# Single swaps in a nanobody against a Xenorhabdus peptidase A2 domain

The surface covered by the nanobody, on the peptidase A2 domain-containing protein from Xenorhabdus, combined hydrophobic strand residues with more polar loops. Every structure here was computed, and every binding outcome rests on those predictions, not on measurement.

Target sequence: MTITDHLKELPDGYRWQSIPFTLTRNGIEISVLSGNKKINRMVIDTGASHTILFTRSTEGCAELSQRCPKKTIVAPDGVKLSAFIYQSPNEQIDFDGLLGDDFLSNRVLIISKDRLLISLPNNS

Starting nanobody: EVQLVESGGGLVQPGGSLRLSCAASGRTFSDYDMAWFRQAPGQEREFVAGINWDGSRTLYADSVRGRFTNSRDNSKNTLYLQMNSLRAEDTAVYYCAAERKSLFLTPARLLFSDYWGQGTLVTVSS

Modelled complex:
Amino acid sequence: MTITDHLKELPDGYRWQSIPFTLTRNGIEISVLSGNKKINRMVIDTGASHTILFTRSTEGCAELSQRCPKKTIVAPDGVKLSAFIYQSPNEQIDFDGLLGDDFLSNRVLIISKDRLLISLPNNS
Amino acid sequence: EVQLVESGGGLVQPGGSLRLSCAASGRTFSDYDMAWFRQAPGQEREFVAGINWDGSRTLYADSVRGRFTNSRDNSKNTLYLQMNSLRAEDTAVYYCAAERKSLFLTPARLLFSDYWGQGTLVTVSS
């Protein structure tokens, strides 16, 4: 299937951006930015209400993960998200966090073997 | 909206048993993954047990594995926690939580659930 045929079939009224991704056993993984740091294994999760970053460190938080200040991250399309911090010093989690409904709301995703397209917010 | 009400807490001796219930209302119960968390004074809310929307997968904190059993009855919109071999360190307020179903049954997602009960106190006194 060619890109031209896919573009002809894309829904009207959306602006589309291609996002680098990896498909793993966890699903779709994409990169985000936290300050200057790239965080590469963010899993898109339609069942998560909130975006959550995982960390094994307690540095930069009070003494408890529920009291950690939320962190601003930047999605690949430039959208800023306020992520909860989950501290997991004793858990084996093999990805870096969850992108939840705060990212996915009002978006359409089109996924194929080699392409992830996300819709950008329309001028409403 | 989901409304959650815990019950079954109380005073029990070490080695004893209690069964907690969480009654859910407001939305379709089978669209939600469910969890038990607990919080002792001055402590962070701690994951106890999770169960996915159809009950086919369960997850337990290491501190309770083998002693606690998490289950759900979707026909009664009720989540259960059977607590056996109770210890003083199990003393806490126990909370029921609900989050939209997902492929991931993890403490991280469930800790930030949208819906929580008011809690039921469990006291294990030697």
């Amino acid at each position: 299937m060619t890109i031209t045929d896919h573009l002809k079939e894309l829904p009207d009224g959306y602006r589309w951006q291609s996002i680098p991704f990896t498909l793993t056993r966890n699903g779709i993984e994409i990169s985000v930015l936290s300050g200057n740091k790239k965080i590469n294994r963010m899993v898109i999760d339609t069942g998560a209400s909130h975006t959550i970053l995982f960390t094994r460190s307690t540095e930069g938080c009070a003494e408890l993960s529920q009291r950690c200040p939320k962190k601003t991250i930047v999605a690949p399309d430039g959208v800023k998200l306020s992520a909860f911090i989950y501290q997991s010093p004793n858990e084996q989690i093999d990805f870096d966090g969850l992108l939840g409904d705060d990212f996915l709301s009002n978006r359409v995703l089109i996924i194929s073997k080699d392409r992830l397209l996300i819709s950008l917010p329309n001028n409403s | 909206e989901v409304q959650l009400v815990e019950s079954g807490g109380g005073l029990v001796q070490p080695g004893g048993s209690l069964r907690l219930s969480c009654a859910a209302s407001g939305r379709t119960f089978s669209d939600y993954d469910m969890a038990w968390f607990r919080q002792a004074p001055g402590q962070e809310r701690e994951f106890v047990a999770g169960i996915n929307w159809d009950g086919s997968r369960t997850l337990y904190a290491d501190s309770v594995r083998g002693r606690f059993t998490n289950s759900r009855d979707n026909s009664k919109n009720t989540l259960y926690l059977q607590m056996n071999s109770l210890r003083a360190e199990d003393t806490a307020v126990y909370y029921c939580a609900a989050e939209r179903k997902s492929l991931f049954l993890t403490p991280a997602r469930l800790l930030f659930s949208d819906y929580w009960g008011q809690g039921t106190l469990v006291t294990v006194s030697s």

Numbering runs sequentially along each chain and follows no antibody scheme. The binder reached the target mainly through CDR3, where every swap fell, with framework E44 and R45 meeting the target loop around Q66. Each variant was built on and compared with the reference, the best design up to that point.

## R109Q

Per the model, R109Q probably impaired recognition of the target severely. Binder R109 had packed against target A48 and L98, and with glutamine no reliable pose emerged. Arginine's long reach and charged tip may both have been needed here.

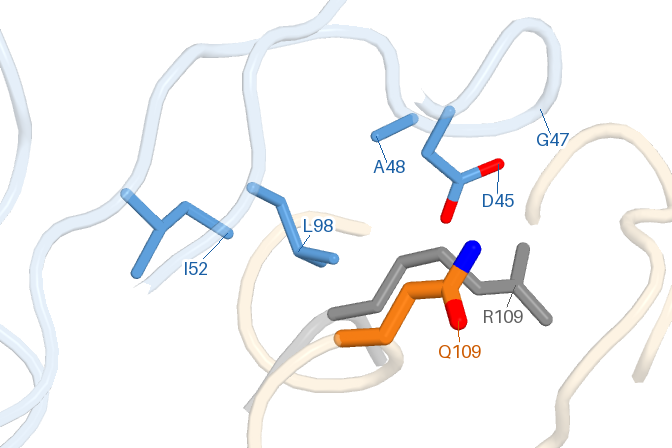
R109Q laid onto the reference pose near target D45, A48 and L98, with the old side chain gray, the new one orange and target residues blue. These views use one predicted model apiece and draw its polar contacts as dashes; some don't hold up in repeat predictions, and the text doesn't count them.

## P107I

With P107I, the reference was predicted to remain much the better binder. Proline had only grazed target Y86 and E91, yet the variant had no dependable placement. Such light contacts explained little, so the ring's restraint on the CDR3 backbone may have mattered more.

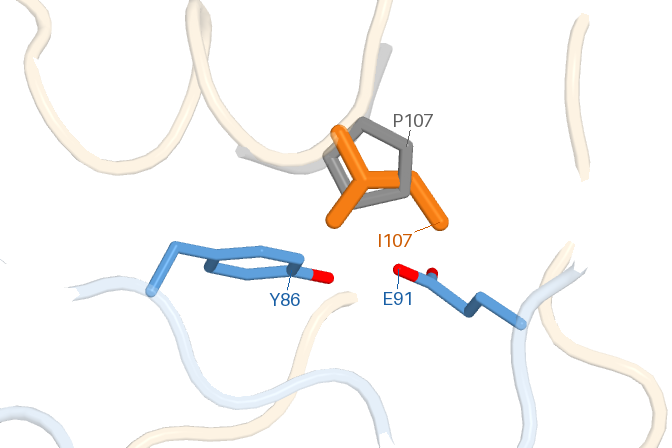
P107I laid onto the reference pose beside target Y86 and E91.

## E99N

E99N was likely very detrimental to predicted binding. Binder E99 had hydrogen-bonded to target S49, including its backbone, and the asparagine variant found no convincing pose. A shorter, neutral side chain perhaps could not reproduce the carboxylate's bonds.

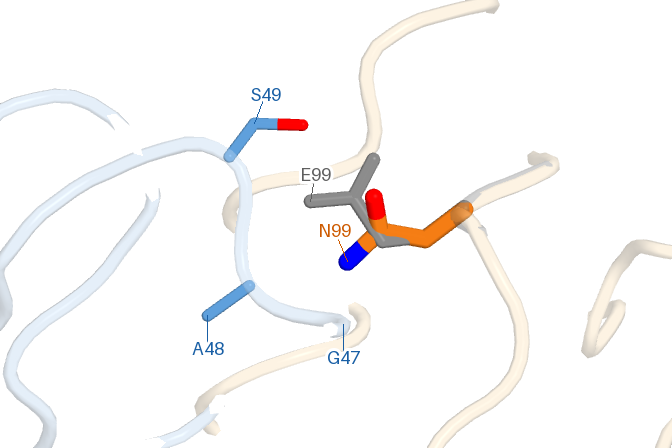
E99N laid onto the reference pose near target G47, A48 and S49.

## P107K

The model suggested that P107K sharply weakened recognition. Lysine might in principle have paired with target E91, which proline had brushed, but the complex could not be placed with confidence. As with isoleucine, loss of the backbone restraint was a plausible cause.

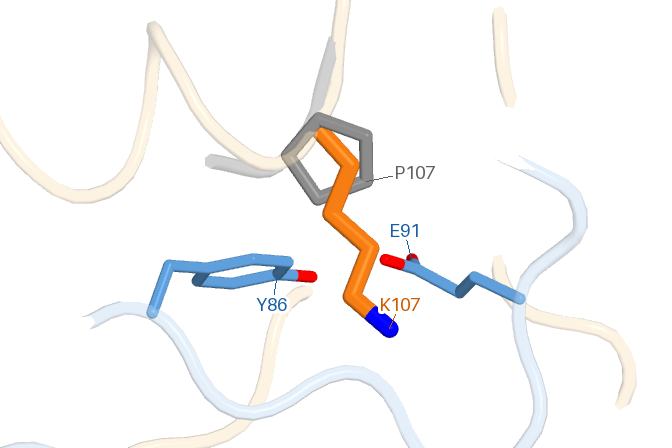
P107K laid onto the reference pose beside target Y86 and E91.

## L111A

Against L111A, the reference was expected to bind far better. Binder L111 had rested on target Q66 and Y86, bridging a loop and a strand. Alanine gave no trustworthy pose, presumably because a methyl group could not fill that space.

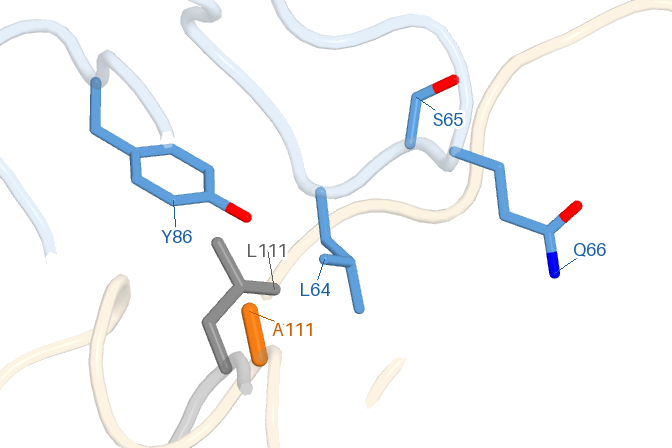
L111A with target L64, S65, Q66 and Y86.

## S102R

S102R was predicted to be highly unfavorable for binding. Binder S102 had hydrogen-bonded to target D45 and lain against G47, and the variant's pose was unresolved. Although arginine complements aspartate in charge, this close approach probably suited only a very small side chain.

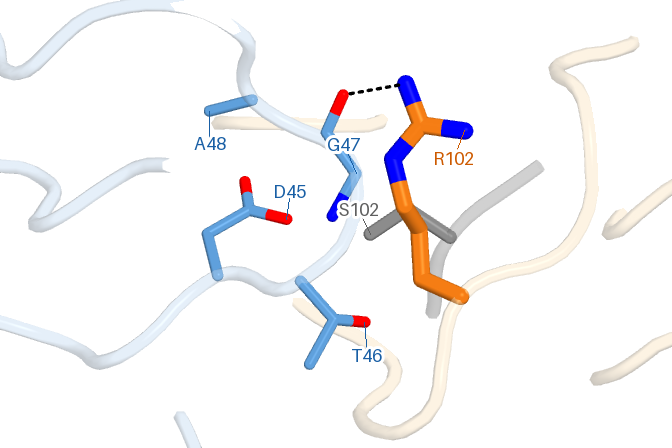
S102R with target D45, T46, G47 and A48.

## R100T

Per the model, R100T probably impaired recognition, though less severely than the preceding swaps. Binder R100 had packed on target G47, and threonine left the pose uncertain. A short, branched side chain may have covered that stretch of backbone less well.

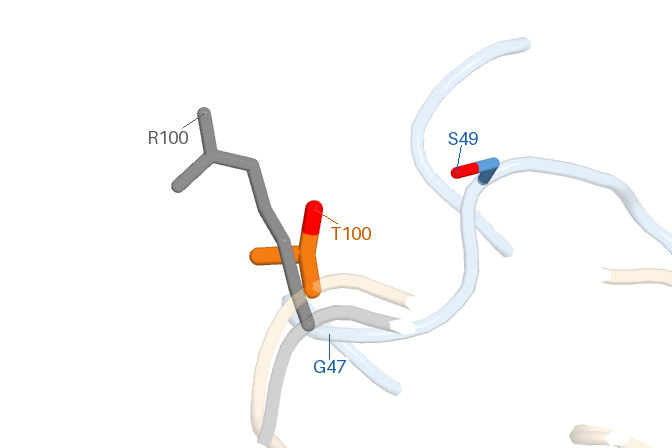
R100T with target G47 and S49.

## P107L

With P107L, the reference stayed far ahead in predicted binding. The faint contacts with target Y86 and E91 again gave way to an uncertain pose. Hydrophobic and charged replacements had now fared alike, which pointed to proline's effect on loop shape.

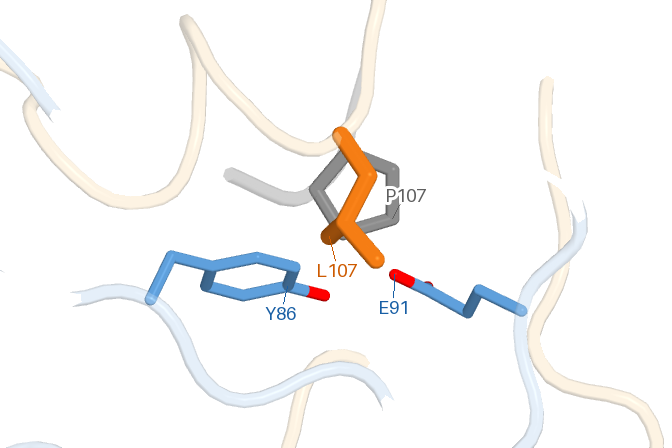
P107L laid onto the reference pose beside target Y86 and E91.

## T106L

T106L was likely very beneficial for predicted binding, and it became the reference. Binder T106 had made no consistent target contact, whereas leucine lightly touched target F54 and F95. Elsewhere, binder S102 lost its packing on target G47. A nonpolar side chain suits two phenylalanines, but so light a touch hardly explained the size of the gain, and leucine may also have steadied the loop.

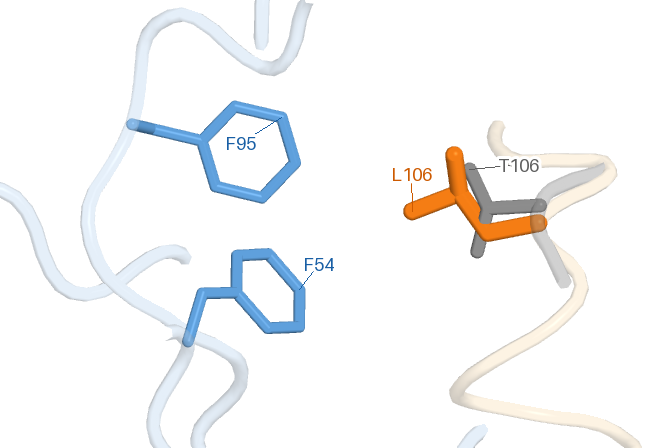
T106L with target F54 and F95.

## A108Y

Added to the new reference, A108Y probably did great harm to recognition in the model. Binder A108 had packed on target Y86, and tyrosine kept that contact while adding F54, L64 and P89. The wider contacts did not account for the result. The ring may have been too bulky to let the rest of CDR3 seat properly.

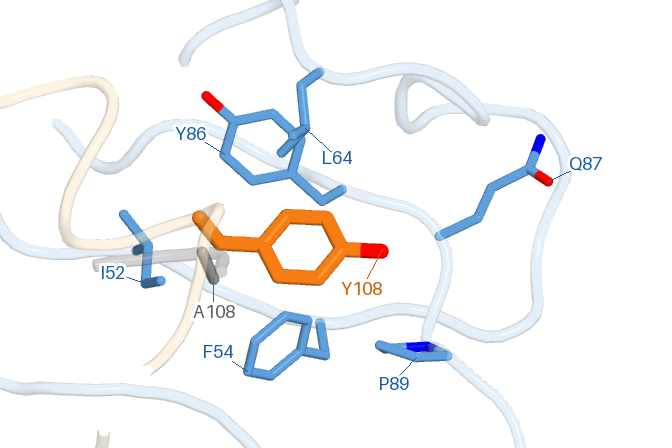
A108Y with target F54, L64, Y86 and P89.

## R109W

Compared with R109W, the reference was computed to be much the stronger binder. In that reference, binder R109 formed a salt bridge with target D45, hydrogen-bonded to the G47 backbone and packed on A48 and L98. Tryptophan yielded no credible pose. Like glutamine, it lacked the positive charge and slender reach that this site appeared to favor.

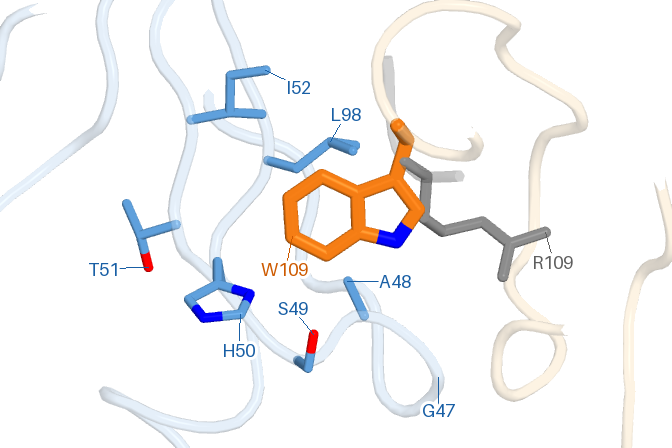
R109W with target G47, A48, I52 and L98.

## S102T

S102T was expected to be strongly detrimental to binding. Threonine retained a hydroxyl like the one binder S102 offered to target D45, yet no secure pose was found. Taken with S102R, this suggested that even one extra methyl crowded the site or disturbed the local backbone.

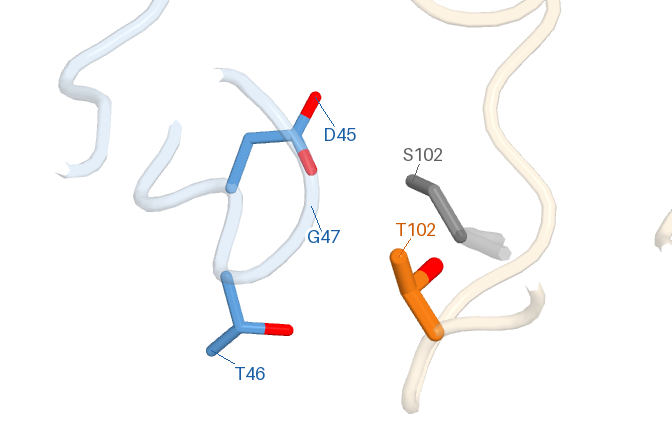
S102T with target D45, T46 and G47.

## E99I

The model indicated that E99I badly impaired recognition. Binder E99 had both packed against target S49 and hydrogen-bonded to it, and the isoleucine variant could not be placed reliably. Its side chain cannot accept hydrogen bonds. Since asparagine had also fallen short, glutamate's length and charge together seemed important.

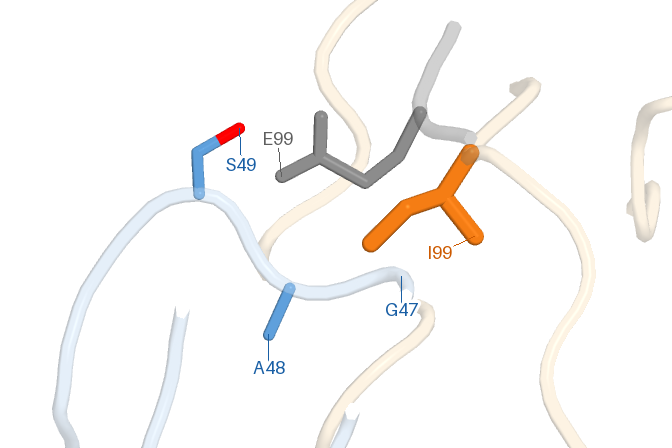
E99I with target G47, A48 and S49.

## F112L

With F112L, the reference was outperformed as a predicted binder, plainly but not dramatically, and the swap was carried forward alongside T106L. Binder F112 had packed on target I52, F84 and Y86. Leucine kept I52 and F84 and exchanged Y86 for H50. A smaller, more flexible hydrophobe may have fitted this patch more comfortably than a flat ring.

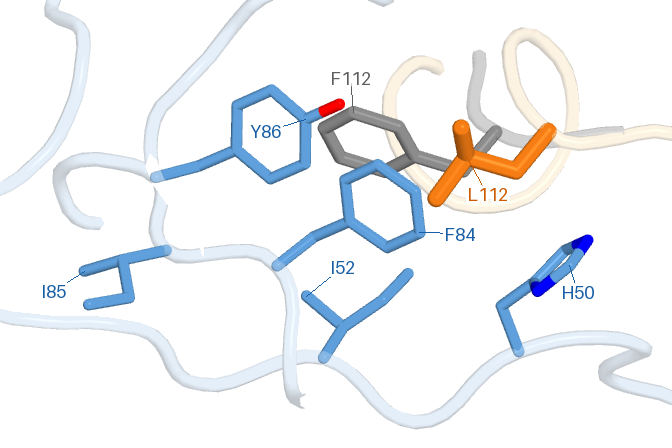
F112L with target H50, I52, F84 and Y86.

## L105F

Relative to the reference with both swaps, L105F was likely very detrimental to predicted binding. Neither side chain made lasting contact with the target, but the interface shifted. Binder A108 and R109 lost their packing on target F54 and L98, respectively, and binder D114 moved its hydrogen bond from target S49 to H50. Framework E44 and F47 gained packing on target R67 and L64, respectively. The effect appeared indirect, perhaps through the shape of CDR3.

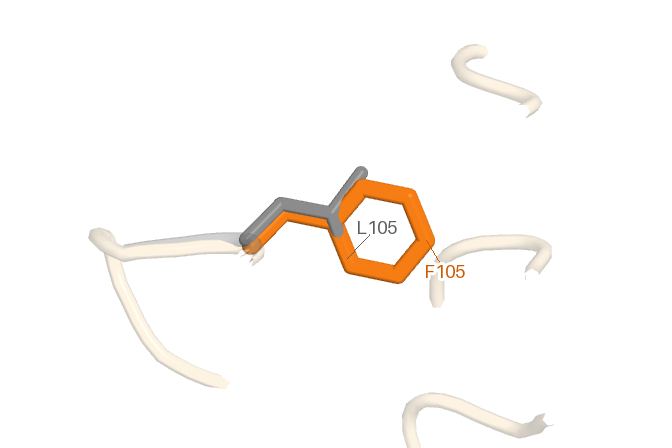
L105F, with no target residue close enough to be drawn.

## L105N

Per the model, L105N probably weakened recognition by a wide margin. Binder L105 had no stable target contact to lose, yet asparagine left the pose undetermined. With both an aromatic and a polar replacement disfavored, leucine may have been supporting the loop from within the binder.

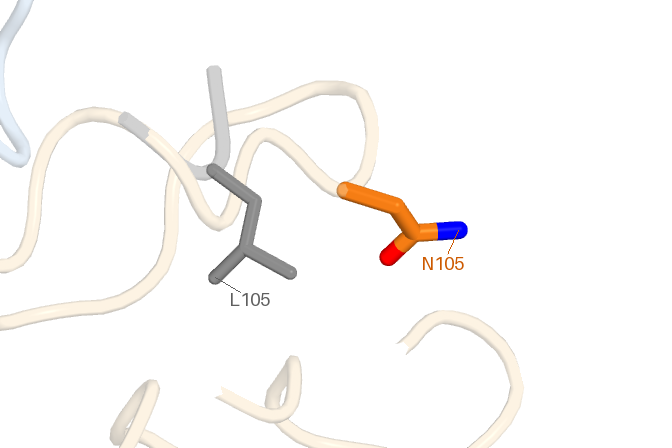
L105N laid onto the reference pose, with no target residue close enough to be drawn.

## F104S

Against F104S, the reference was predicted to bind far more strongly. Binder F104 had lain across target N26, V43, F95 and L98, and serine produced no reliable pose. A small hydroxyl side chain presumably left that largely hydrophobic patch uncovered.

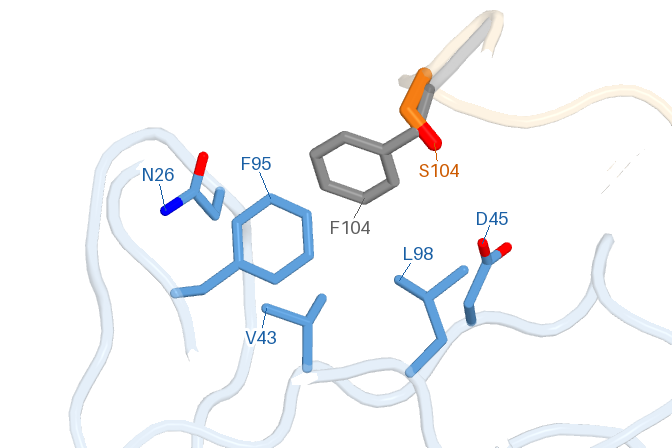
F104S laid onto the reference pose near target N26, V43, F95 and L98.

## L111K

L111K was computed to be very unfavorable for binding. Binder L111 had packed along target L64, S65 and Q66, with a backbone hydrogen bond to Q66, and the lysine variant had no well-defined placement. Lysine supplied the length that alanine lacked, so the site seemed to need branched, uncharged bulk.

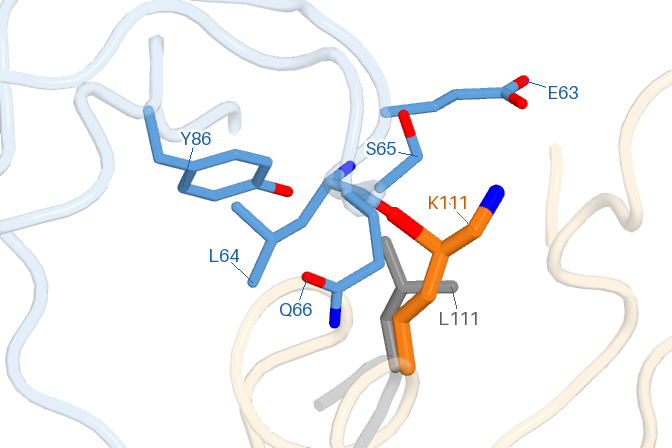
L111K with target L64, S65, Q66 and Y86.

## The resulting design

The best design overall carried T106L/F112L. It was predicted to bind far better than the starting nanobody, and its interface was modelled with confidence. Binder L106 now packed on target F54, and binder S102 again lay against target G47.

Final nanobody: EVQLVESGGGLVQPGGSLRLSCAASGRTFSDYDMAWFRQAPGQEREFVAGINWDGSRTLYADSVRGRFTNSRDNSKNTLYLQMNSLRAEDTAVYYCAAERKSLFLLPARLLLSDYWGQGTLVTVSS

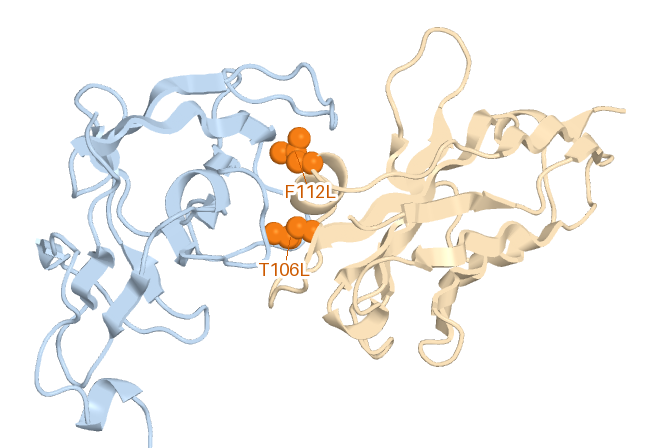
The whole final complex, with the target pale blue, the binder pale orange and the side chains changed by T106L/F112L as orange spheres.

## What this target wants from a binder

Along the target loop from D45 to S49, the predictions favored precisely sized polar side chains: binder E99 bonding to S49, S102 bonding to D45, and R109 bonding to the G47 backbone while packing on A48 and L98. Arginine was also preferred to threonine at binder position 100. Binder D114 at target S49, and framework E44 at target S65 and R67, added polar contacts but were never varied.

Over the strands, the predictions favored hydrophobes matched to the available space: binder F104 on target V43, F95 and L98, L106 on F54, a small A108 on F54 and Y86, and L112 on H50, I52 and F84. Binder L111 supplied similar packing along the target loop from L64 to Q66.

The predictions argued against replacing the charged residues at binder positions 99 and 109, enlarging 102 or 108, shrinking 104 or 111, and putting a charge at 111. They also favored keeping binder L105 and P107, which had little or no target contact but may have held CDR3 in shape.